Reading an antibody interface on an IS110-like transposase domain

The surface this antibody Fv covers runs across two helices and the adjoining loops, mixing exposed phenylalanines with charged and polar side chains. It belongs to an IS110-like N-terminal domain-containing transposase from Bacillota. Every structure and binding outcome here is computed, and none is measured.

Target sequence: MISVGIDVSKGKSTVCILKPYGEIVSKPFNITHTQKDLSELSSMLFRLNDEVKIVMEATGIYHLPVLTYLQEKGFFVSVINPYLMKSYRNEKSAKSQNRQD

Starting antibody: VH: DVQLQESGPSLVKPSQTLSLTCSVTGDSISSGYWSWIRKFPGNRLEYMGYVRSIGGAYYNPSLKSRISITRDTSKNQYYLDLNSVTTEDTATYYCANKGFDYWGQGTLVTVSA VL: DIVLTQSPATLSVTPGNSVSLSCRASQSVEDYLHWYQQKSHESPRLLIKAATTRASGIPSRFSGSGSGTDFTLSINSVETEDFGMYFCQQMYDELITFGGGTKLEIK

Computed backbone of the complex, before any changes:
């Protein structure tokens, strides 16, 4: 199972692709919400030739172009409530200050 | 070994829905993605789309308004529904696994009044 | 759409001779290019995957080469069971496409 985290902003997103146990497939990279960048992303995920689970935060309306595009390409996308993620991140931020290399 | 088998009607009238079943043995459809392909008279192959085991389906844009691919993991089967068929949909229909190393034997579907 | 153009459309060969079949892609597909054989009334049979890797059970007289946009299937010393249709296929993106095919026939 490949895990994909998408951190959506206005007009841009940061993508992180992980194998099981948090192993990184590629460095985090940025995309714009253009047809070109979204098509390159979906094709890249398709070529991984594995089960792919995509997670993104609901960000008002900014995530909808990314969500809609990936769903139309046949990907399963989980959209997470930002208030739940904010509480979870605040707890993890205290732990991440002690992050090992 | 993995085996795929198409089943369904061989004759469908124009405007009806073409419905096919792919039965899979030797592997579980609960992982990967599972495809439908058709071959027209004249040897042209067209990829129709796939369904993923964890949810989601992809459809060839030329078919998007009238195609549905679904699965039933408890029966280890997946399905093709093609609505509003015309004689141009006459073809041999194949199911295939993710790697396309296993194909069904194919089923000829004729669309004729 | 990524268009795959196969040439020639028909190739006539005397058994024992060697042939090469061409597939060109309208944009780079890297090595996500596969080759299939299809005989009359049969399903496609995977010959070569990832441009160069023979599929299980495929005789060594079949080989694939190329990357990017230009690909070749070679059949060394064609045998009578090799006649039929040959298709290339790309899996670089979700809209999988096939070439128009090359018919290999006896001369």
């Amino acid at each position: 199972m490949i895990s994909v985290g998408i951190d959506v902003s206005k007009g841009k997103s940061t993508v992180c692709i992980l194998k099981p146990y948090g192993e990184i497939v590629s460095k985090p990279f940025n995309i714009t919400h253009t047809q070109k960048d979204l098509s390159e992303l979906s094709s890249m995920l398709f070529r991984l030739n594995d089960e792919v689970k995509i997670v993104m935060e609901a960000t008002g309306i900014y995530h909808l172009p990314v969500l809609t595009y990936l769903q139309e390409k046949g990907f399963f996308v989980s959209v997470i409530n930002p208030y739940l993620m904010k509480s979870y991140r605040n707890e993890k931020s205290a732990k991440s200050q002690n992050r090992q290399d | 070994d993995v085996q795929l088998q198409e089943s369904g009607p061989s004759l469908v009238k124009p405007s009806q829905t073409l419905s096919l079943t792919c039965s899979v043995t030797g592997d579980s459809i609960s992982s990967g993605y599972w495809s439908w392909i058709r071959k027209f008279p004249g040897n042209r192959l067209e990829y129709m789309g796939y369904v993923r085991s964890i949810g989601g389906a992809y459809y060839n844009p030329s078919l998007k308004s009238r195609i549905s691919i679904t699965r039933d993991t408890s029966k280890n089967q997946y399905y093709l529904d093609l609505n509003s068929v015309t004689t141009e949909d006459t073809a041999t229909y194949y199911c295939a696994n993710k790697g396309f190393d296993y194909w069904g034997q194919g089923t000829l579907v004729t669309v004729s009044a | 759409d990524i268009v795959l153009t196969q040439s020639p459309a028909t190739l006539s060969v005397t058994p024992g001779n060697s042939v090469s079949l061409s597939c060109r892609a309208s944009q780079s597909v890297e090595d996500y290019l596969h080759w299939y054989q299809q005989k009359s009334h049969e399903s496609p049979r995977l010959l070569i995957k990832a441009a160069t890797t023979r599929a299980s059970g495929i005789p060594s007289r079949f080989s694939g080469s190329g990357s990017g946009t230009d690909f070749t299937l070679s059949i060394n010393s064609v045998e009578t069971e090799d006649f039929g249709m040959y298709f290339c296929q790309q899996m670089y993106d979700e809209l999988i496409t096939f070439g128009g095919g090359t018919k290999l026939e006896i001369k």

Numbering is sequential along each chain. Antibody residues are marked VH or VL, and unmarked residues are the target's. Each mutant is compared with the template, the best design so far, beginning with the starting antibody.

Is predicted binding preserved in the VH Y33->F/VH R52->W mutant? Result: No, it is predicted to fall sharply. In the template, VH Y33 in CDR-H1 rests on F46, while VH R52 in CDR-H2 hydrogen-bonds to the G74 backbone and lies against F75. The mutant has no reliable pose. Tryptophan may be a poor substitute for a flexible hydrogen-bond donor, but the missing tyrosine hydroxyl could also matter.

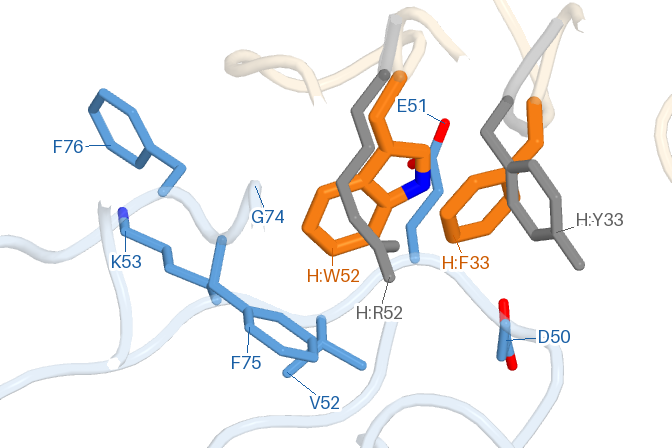
VH R52->W/VH Y33->F is overlaid on the template pose near E51, G74 and F75, with old side chains gray, new ones orange and target residues blue. These views use one predicted model apiece and draw its polar contacts as dashes; the discussion ignores those that don't recur across predictions.

How does VH Y58->W compare with the template? Result: It probably underperforms. Either ring at this CDR-H2 position packs against K73, but VH Y33 loses F46, and framework VH K64 loses its salt bridge to E72. The larger ring may nudge its neighbours out of position.

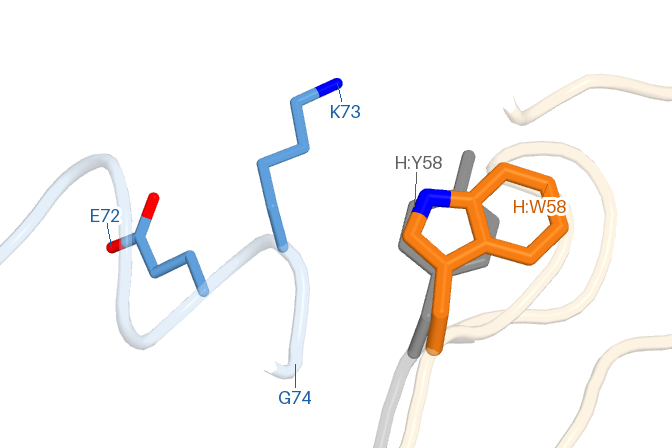
VH Y58->W is shown with E72, K73 and G74.

Does the VH Y50->E/VL E94->L mutant lose predicted affinity? Result: Yes, the modelled loss is large. VH Y50 in CDR-H2 normally meets F46 and hydrogen-bonds to the K73 backbone. VL E94 in CDR-L3 hydrogen-bonds to S42 and S43 and also contacts F46 and K73. With both replaced, the model cannot place the antibody confidently, and either mutation could be responsible.

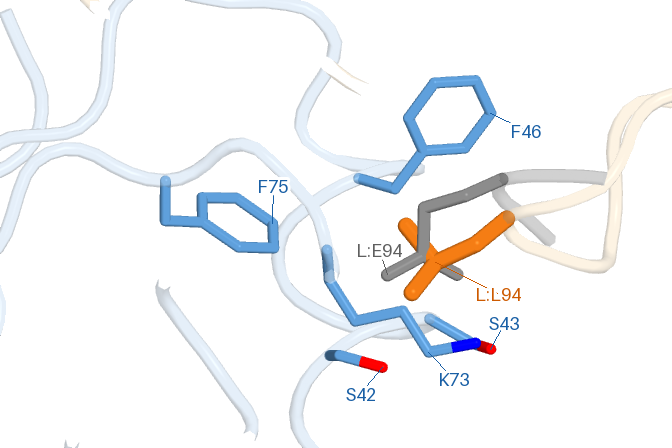
VL E94->L is overlaid on the template pose near S42, S43, F46 and K73.

Is the VH S31->A/VH G55->D mutant expected to bind more tightly than the template? Result: No, less tightly in the model. VH position 31 in CDR-H1 only grazes E51 with either residue. VH G55 in CDR-H2 brushes G74 and F76, whereas aspartate makes no lasting contact. Such faint contacts explain little, though the loop may need glycine's flexibility.

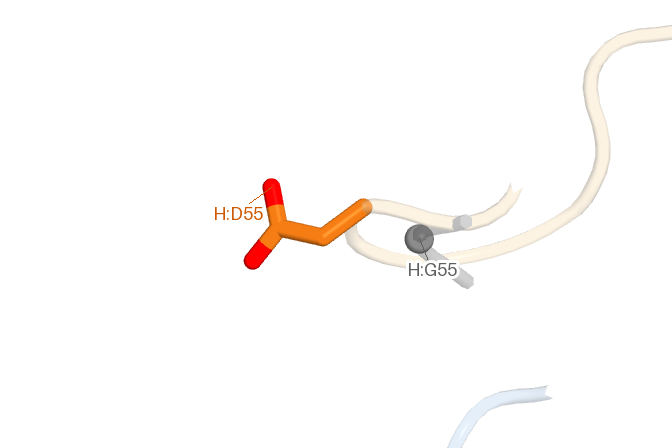
VH G55->D is shown, with no target residue near enough to draw.

Judge the VH S31->V/VH K98->E mutant: does predicted binding drop? Result: Yes, it drops steeply in the model. VH S31 is marginal, but VH K98 in CDR-H3 lies against N49 and hydrogen-bonds to its backbone. No dependable pose remains. Reversing the charge near acidic D50 is the likelier cause, although it is not tested alone.

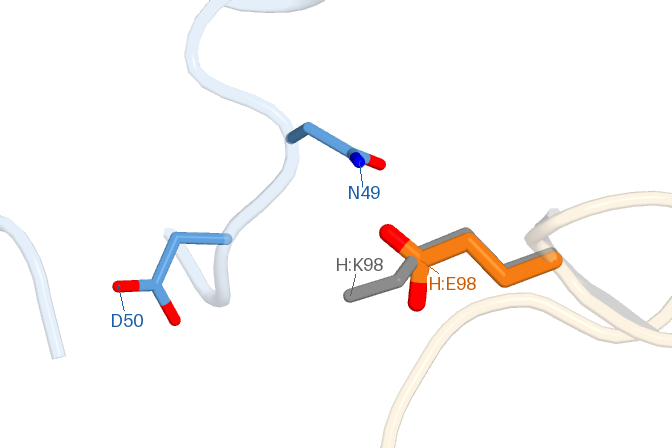
VH K98->E is overlaid on the template pose near N49 and D50.

What is VH S30->N/VL Y32->Q likely to do to binding? Result: Likely diminish it. VH position 30 in CDR-H1 loses a faint contact with E51. VL position 32 in CDR-L1 still meets R47, but glutamine lacks the aromatic face that suits arginine, which may contribute to the decline.

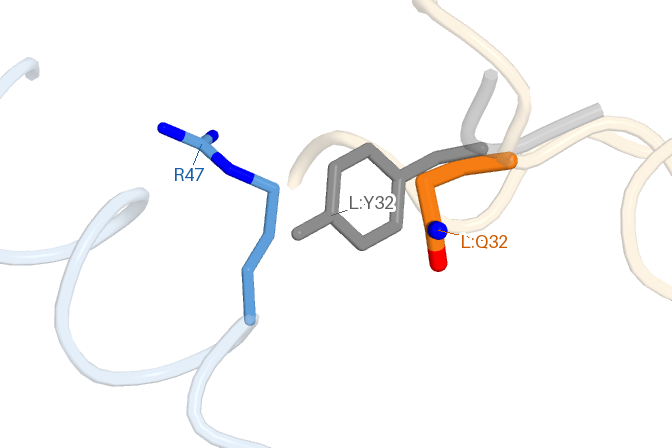
VL Y32->Q is shown with R47.

Is predicted binding preserved with VH G56->L? Result: No, it is computed to be greatly reduced. This CDR-H2 glycine only skims G74, yet replacing it leaves no credible pose. There may be no room for a bulky side chain, or the loop may need a backbone shape that favors glycine.

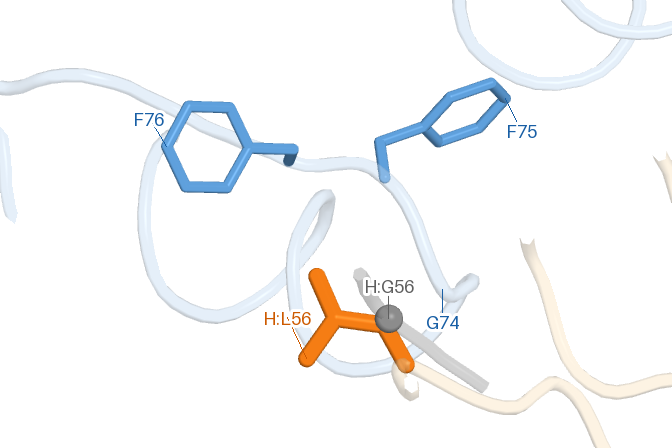
VH G56->L is shown with G74, F75 and F76.

How does VH G99->N measure up against the template? Result: It probably outperforms it. The CDR-H3 glycine has no steady contact, while asparagine hydrogen-bonds to N49. A small amide that can both donate and accept hydrogen bonds seems well matched to this polar loop. The mutant becomes the template.

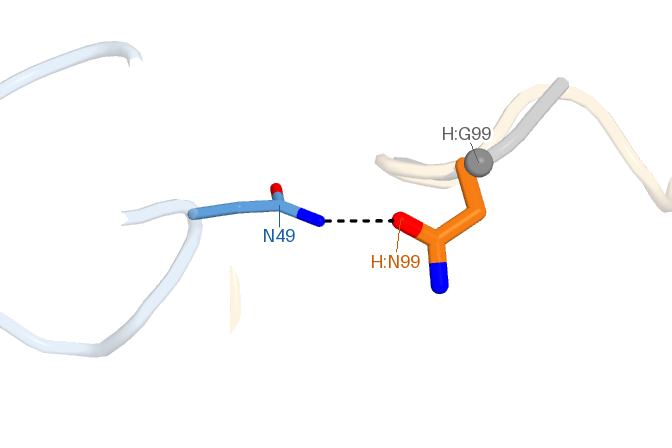
VH G99->N is shown with N49.

Does the VH G56->F/VL D93->G mutant lose predicted affinity? Result: Yes, much of the modelled affinity is lost. VH G56 lightly touches G74, and VL D93 in CDR-L3 grazes S43 and F46. The mutant finds no convincing pose. This echoes the leucine at VH position 56, although a loosened CDR-L3 could contribute.

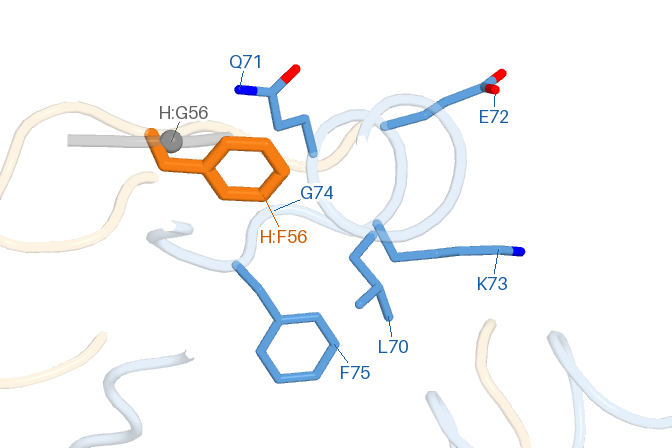
VH G56->F is overlaid on the template pose near K73, G74 and F75.

Is the VH I54->L/VL D93->V mutant expected to bind more tightly than the template? Result: Yes, more tightly in the model. Leucine in CDR-H2 packs on F76 as isoleucine does, and valine remains at the fringe of S43 and F46. VH R52 even loses its bond to the G74 backbone, so the contacts do not explain the gain. Both mutations enter the template.

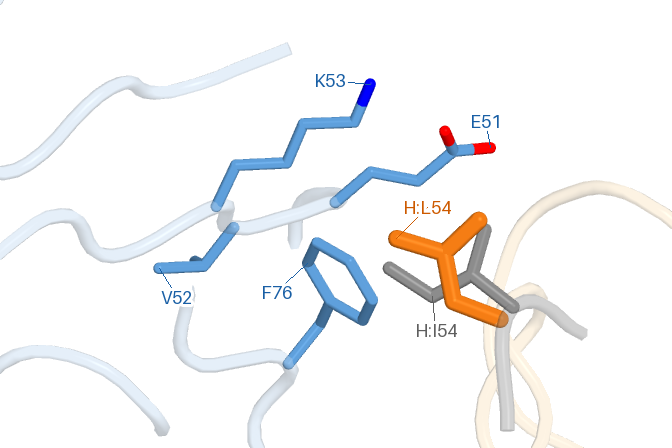
VH I54->L is shown with E51, K53 and F76.

Judge the VL M91->R/VL E94->P mutant: does predicted binding drop? Result: No, it climbs in the model. In CDR-L3, methionine's packing on F46 gives way to light arginine contacts with F46 and R47. Proline gives up glutamate's hydrogen bonds but sits against S43, F46 and K73, and VL V93 now packs on S43. Proline may hold the loop in a suitable shape, though the credit cannot be divided. Both mutations are carried forward.

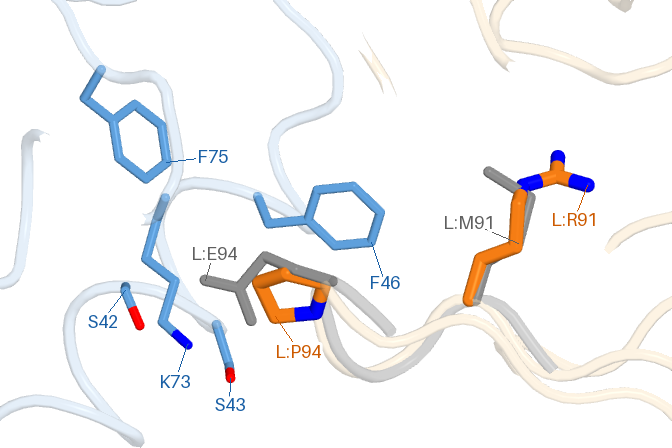
VL E94->P/VL M91->R is shown with S42, S43, F46 and K73.

What is VH G32->W/VL Y92->W likely to do to binding? Result: Likely diminish it. The CDR-H1 tryptophan keeps the backbone bond to E51 and adds packing on N49, D50 and E51. The CDR-L3 tryptophan retains tyrosine's packing and backbone bond with R47. However, VH K98 loses its bond to the N49 backbone, perhaps because the added bulk crowds that polar loop.

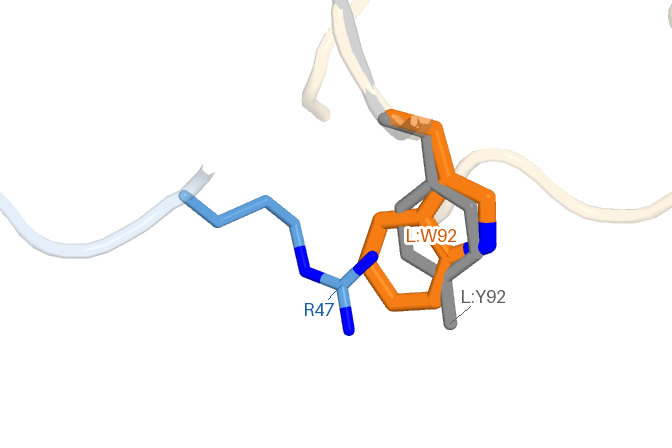
VL Y92->W is shown with R47.

Is predicted binding preserved with VH L54->E? Result: No, the model has it reduced. Glutamate still reaches F76 but brings a negative charge close to E51. Repulsion, together with a less hydrophobic partner for the ring, plausibly explains the loss.

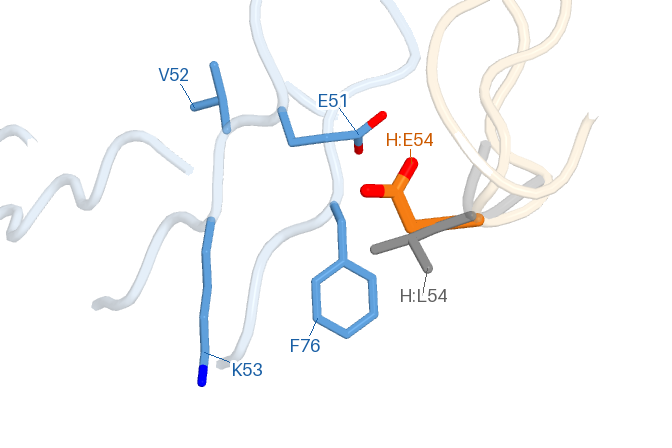
VH L54->E is shown with E51, K53 and F76.

How does VH L54->S/VL Y32->R compare with the template? Result: It probably underperforms. Serine still touches F76, with less nonpolar surface than leucine. Arginine keeps the packing on R47 and adds a bond to its backbone, but puts two positive charges together. Either drawback could outweigh the new bond.

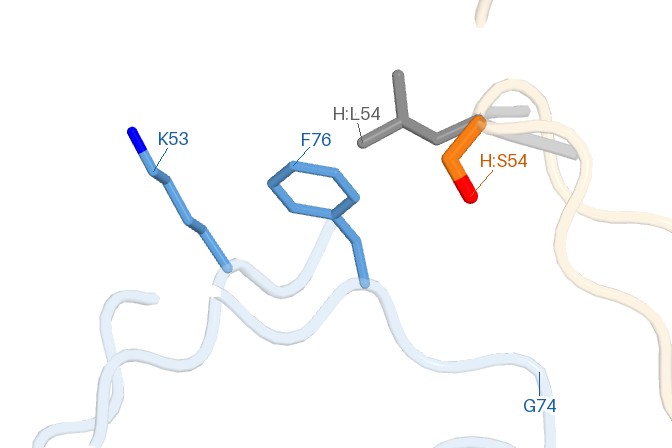
VH L54->S is shown with K53, G74 and F76.

Does the VH R52->V/VL Y92->W mutant lose predicted affinity? Result: Yes, the computed loss is severe. In this template VH R52 hydrogen-bonds to the D50 backbone and lies along G74 and F75, whereas valine scarcely reaches G74. The contacts of VH G32 with E51, VH Y33 with F46 and VL V93 with S43 also disappear. VL W92 again keeps its R47 contacts, so the missing arginine is the stronger suspect.

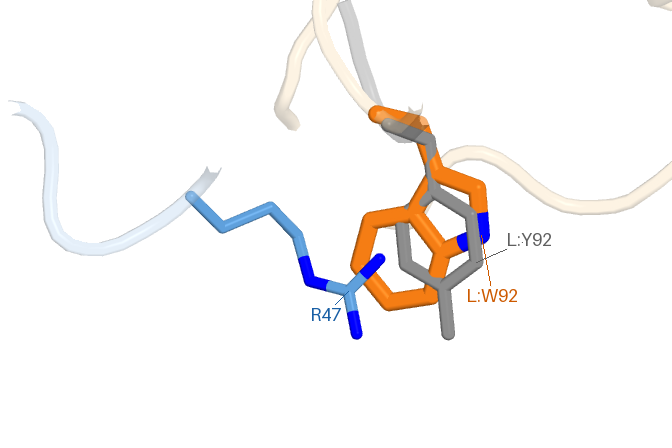
VL Y92->W is shown beside R47.

Is the VL R91->L mutant expected to bind more tightly than the template? Result: No, far less tightly in the model. Both residues only brush F46 and R47, but the pose shifts and VH K98 stops packing on N49. Since methionine also supports a bound pose, this position may prefer a long, flexible side chain to a shorter, branched one.

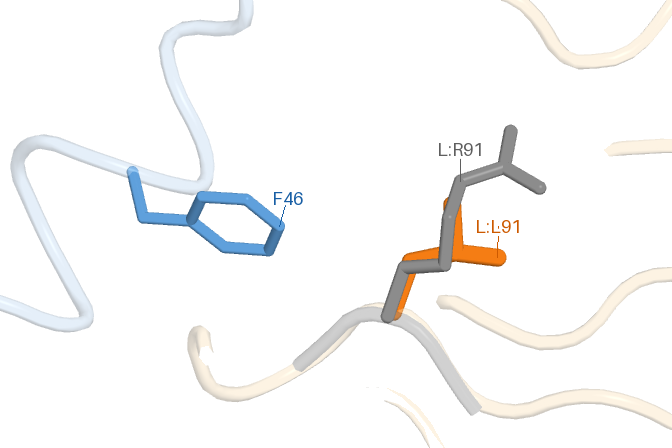
VL R91->L is shown with F46.

Judge the VL P94->I mutant: does predicted binding drop? Result: Yes, it plunges in the model. Proline nestles against S43, F46 and K73, while isoleucine yields no trustworthy pose. Glutamate is accommodated here, and the leucine-containing mutant also fares badly, so branched hydrophobic side chains may fit poorly.

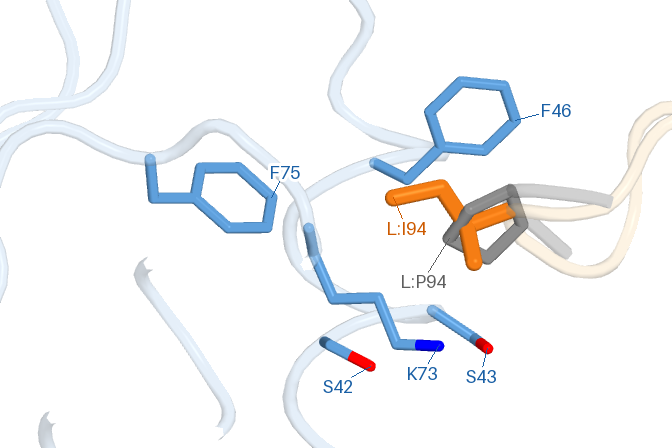
VL P94->I is overlaid on the template pose near S43, F46 and K73.

The best design carries VH I54->L/VH G99->N/VL M91->R/VL D93->V/VL E94->P. It has a confidently modelled interface and is predicted to bind far better than the starting antibody.

Final antibody: VH: DVQLQESGPSLVKPSQTLSLTCSVTGDSISSGYWSWIRKFPGNRLEYMGYVRSLGGAYYNPSLKSRISITRDTSKNQYYLDLNSVTTEDTATYYCANKNFDYWGQGTLVTVSA VL: DIVLTQSPATLSVTPGNSVSLSCRASQSVEDYLHWYQQKSHESPRLLIKAATTRASGIPSRFSGSGSGTDFTLSINSVETEDFGMYFCQQRYVPLITFGGGTKLEIK

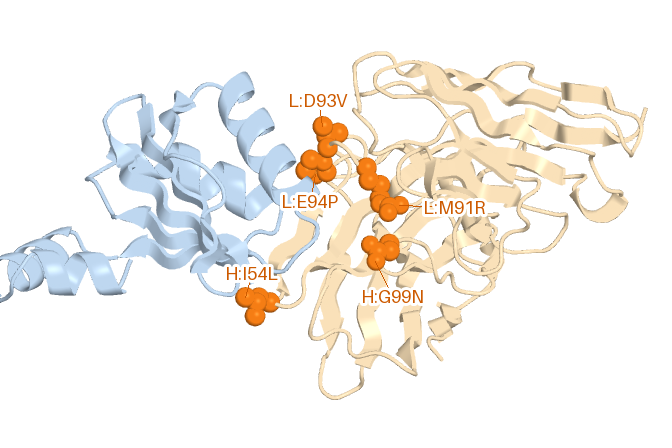
The final complex shows the target in pale blue, the antibody in pale orange and the mutated side chains as orange spheres.

The predictions favor surrounding F46 with the rings of VH Y33 and VH Y50, alongside VL P94 and VL I96. They favor tyrosines at VL 32 and VL 92 against R47 and at VH 58 against K73, with VH K64 pairing with E72, and an aliphatic residue at VH 54 on F76. The loop from N49 to E51 is best served by hydrogen bonds from VH R52, VH S53, VH K98, VH N99 and the VH G32 backbone. CDR-L3 does best with arginine, valine and proline at VL 91, 93 and 94.

The predictions disfavor bulk at VH 56, tryptophan at VH 58, acid at VH 54, leucine at VL 91 and isoleucine at VL 94. Less certainly, because the evidence comes from paired mutations, they argue against replacing VH R52, reversing the charge of VH K98, crowding VH 32 or placing a positive charge at VL 32 beside R47.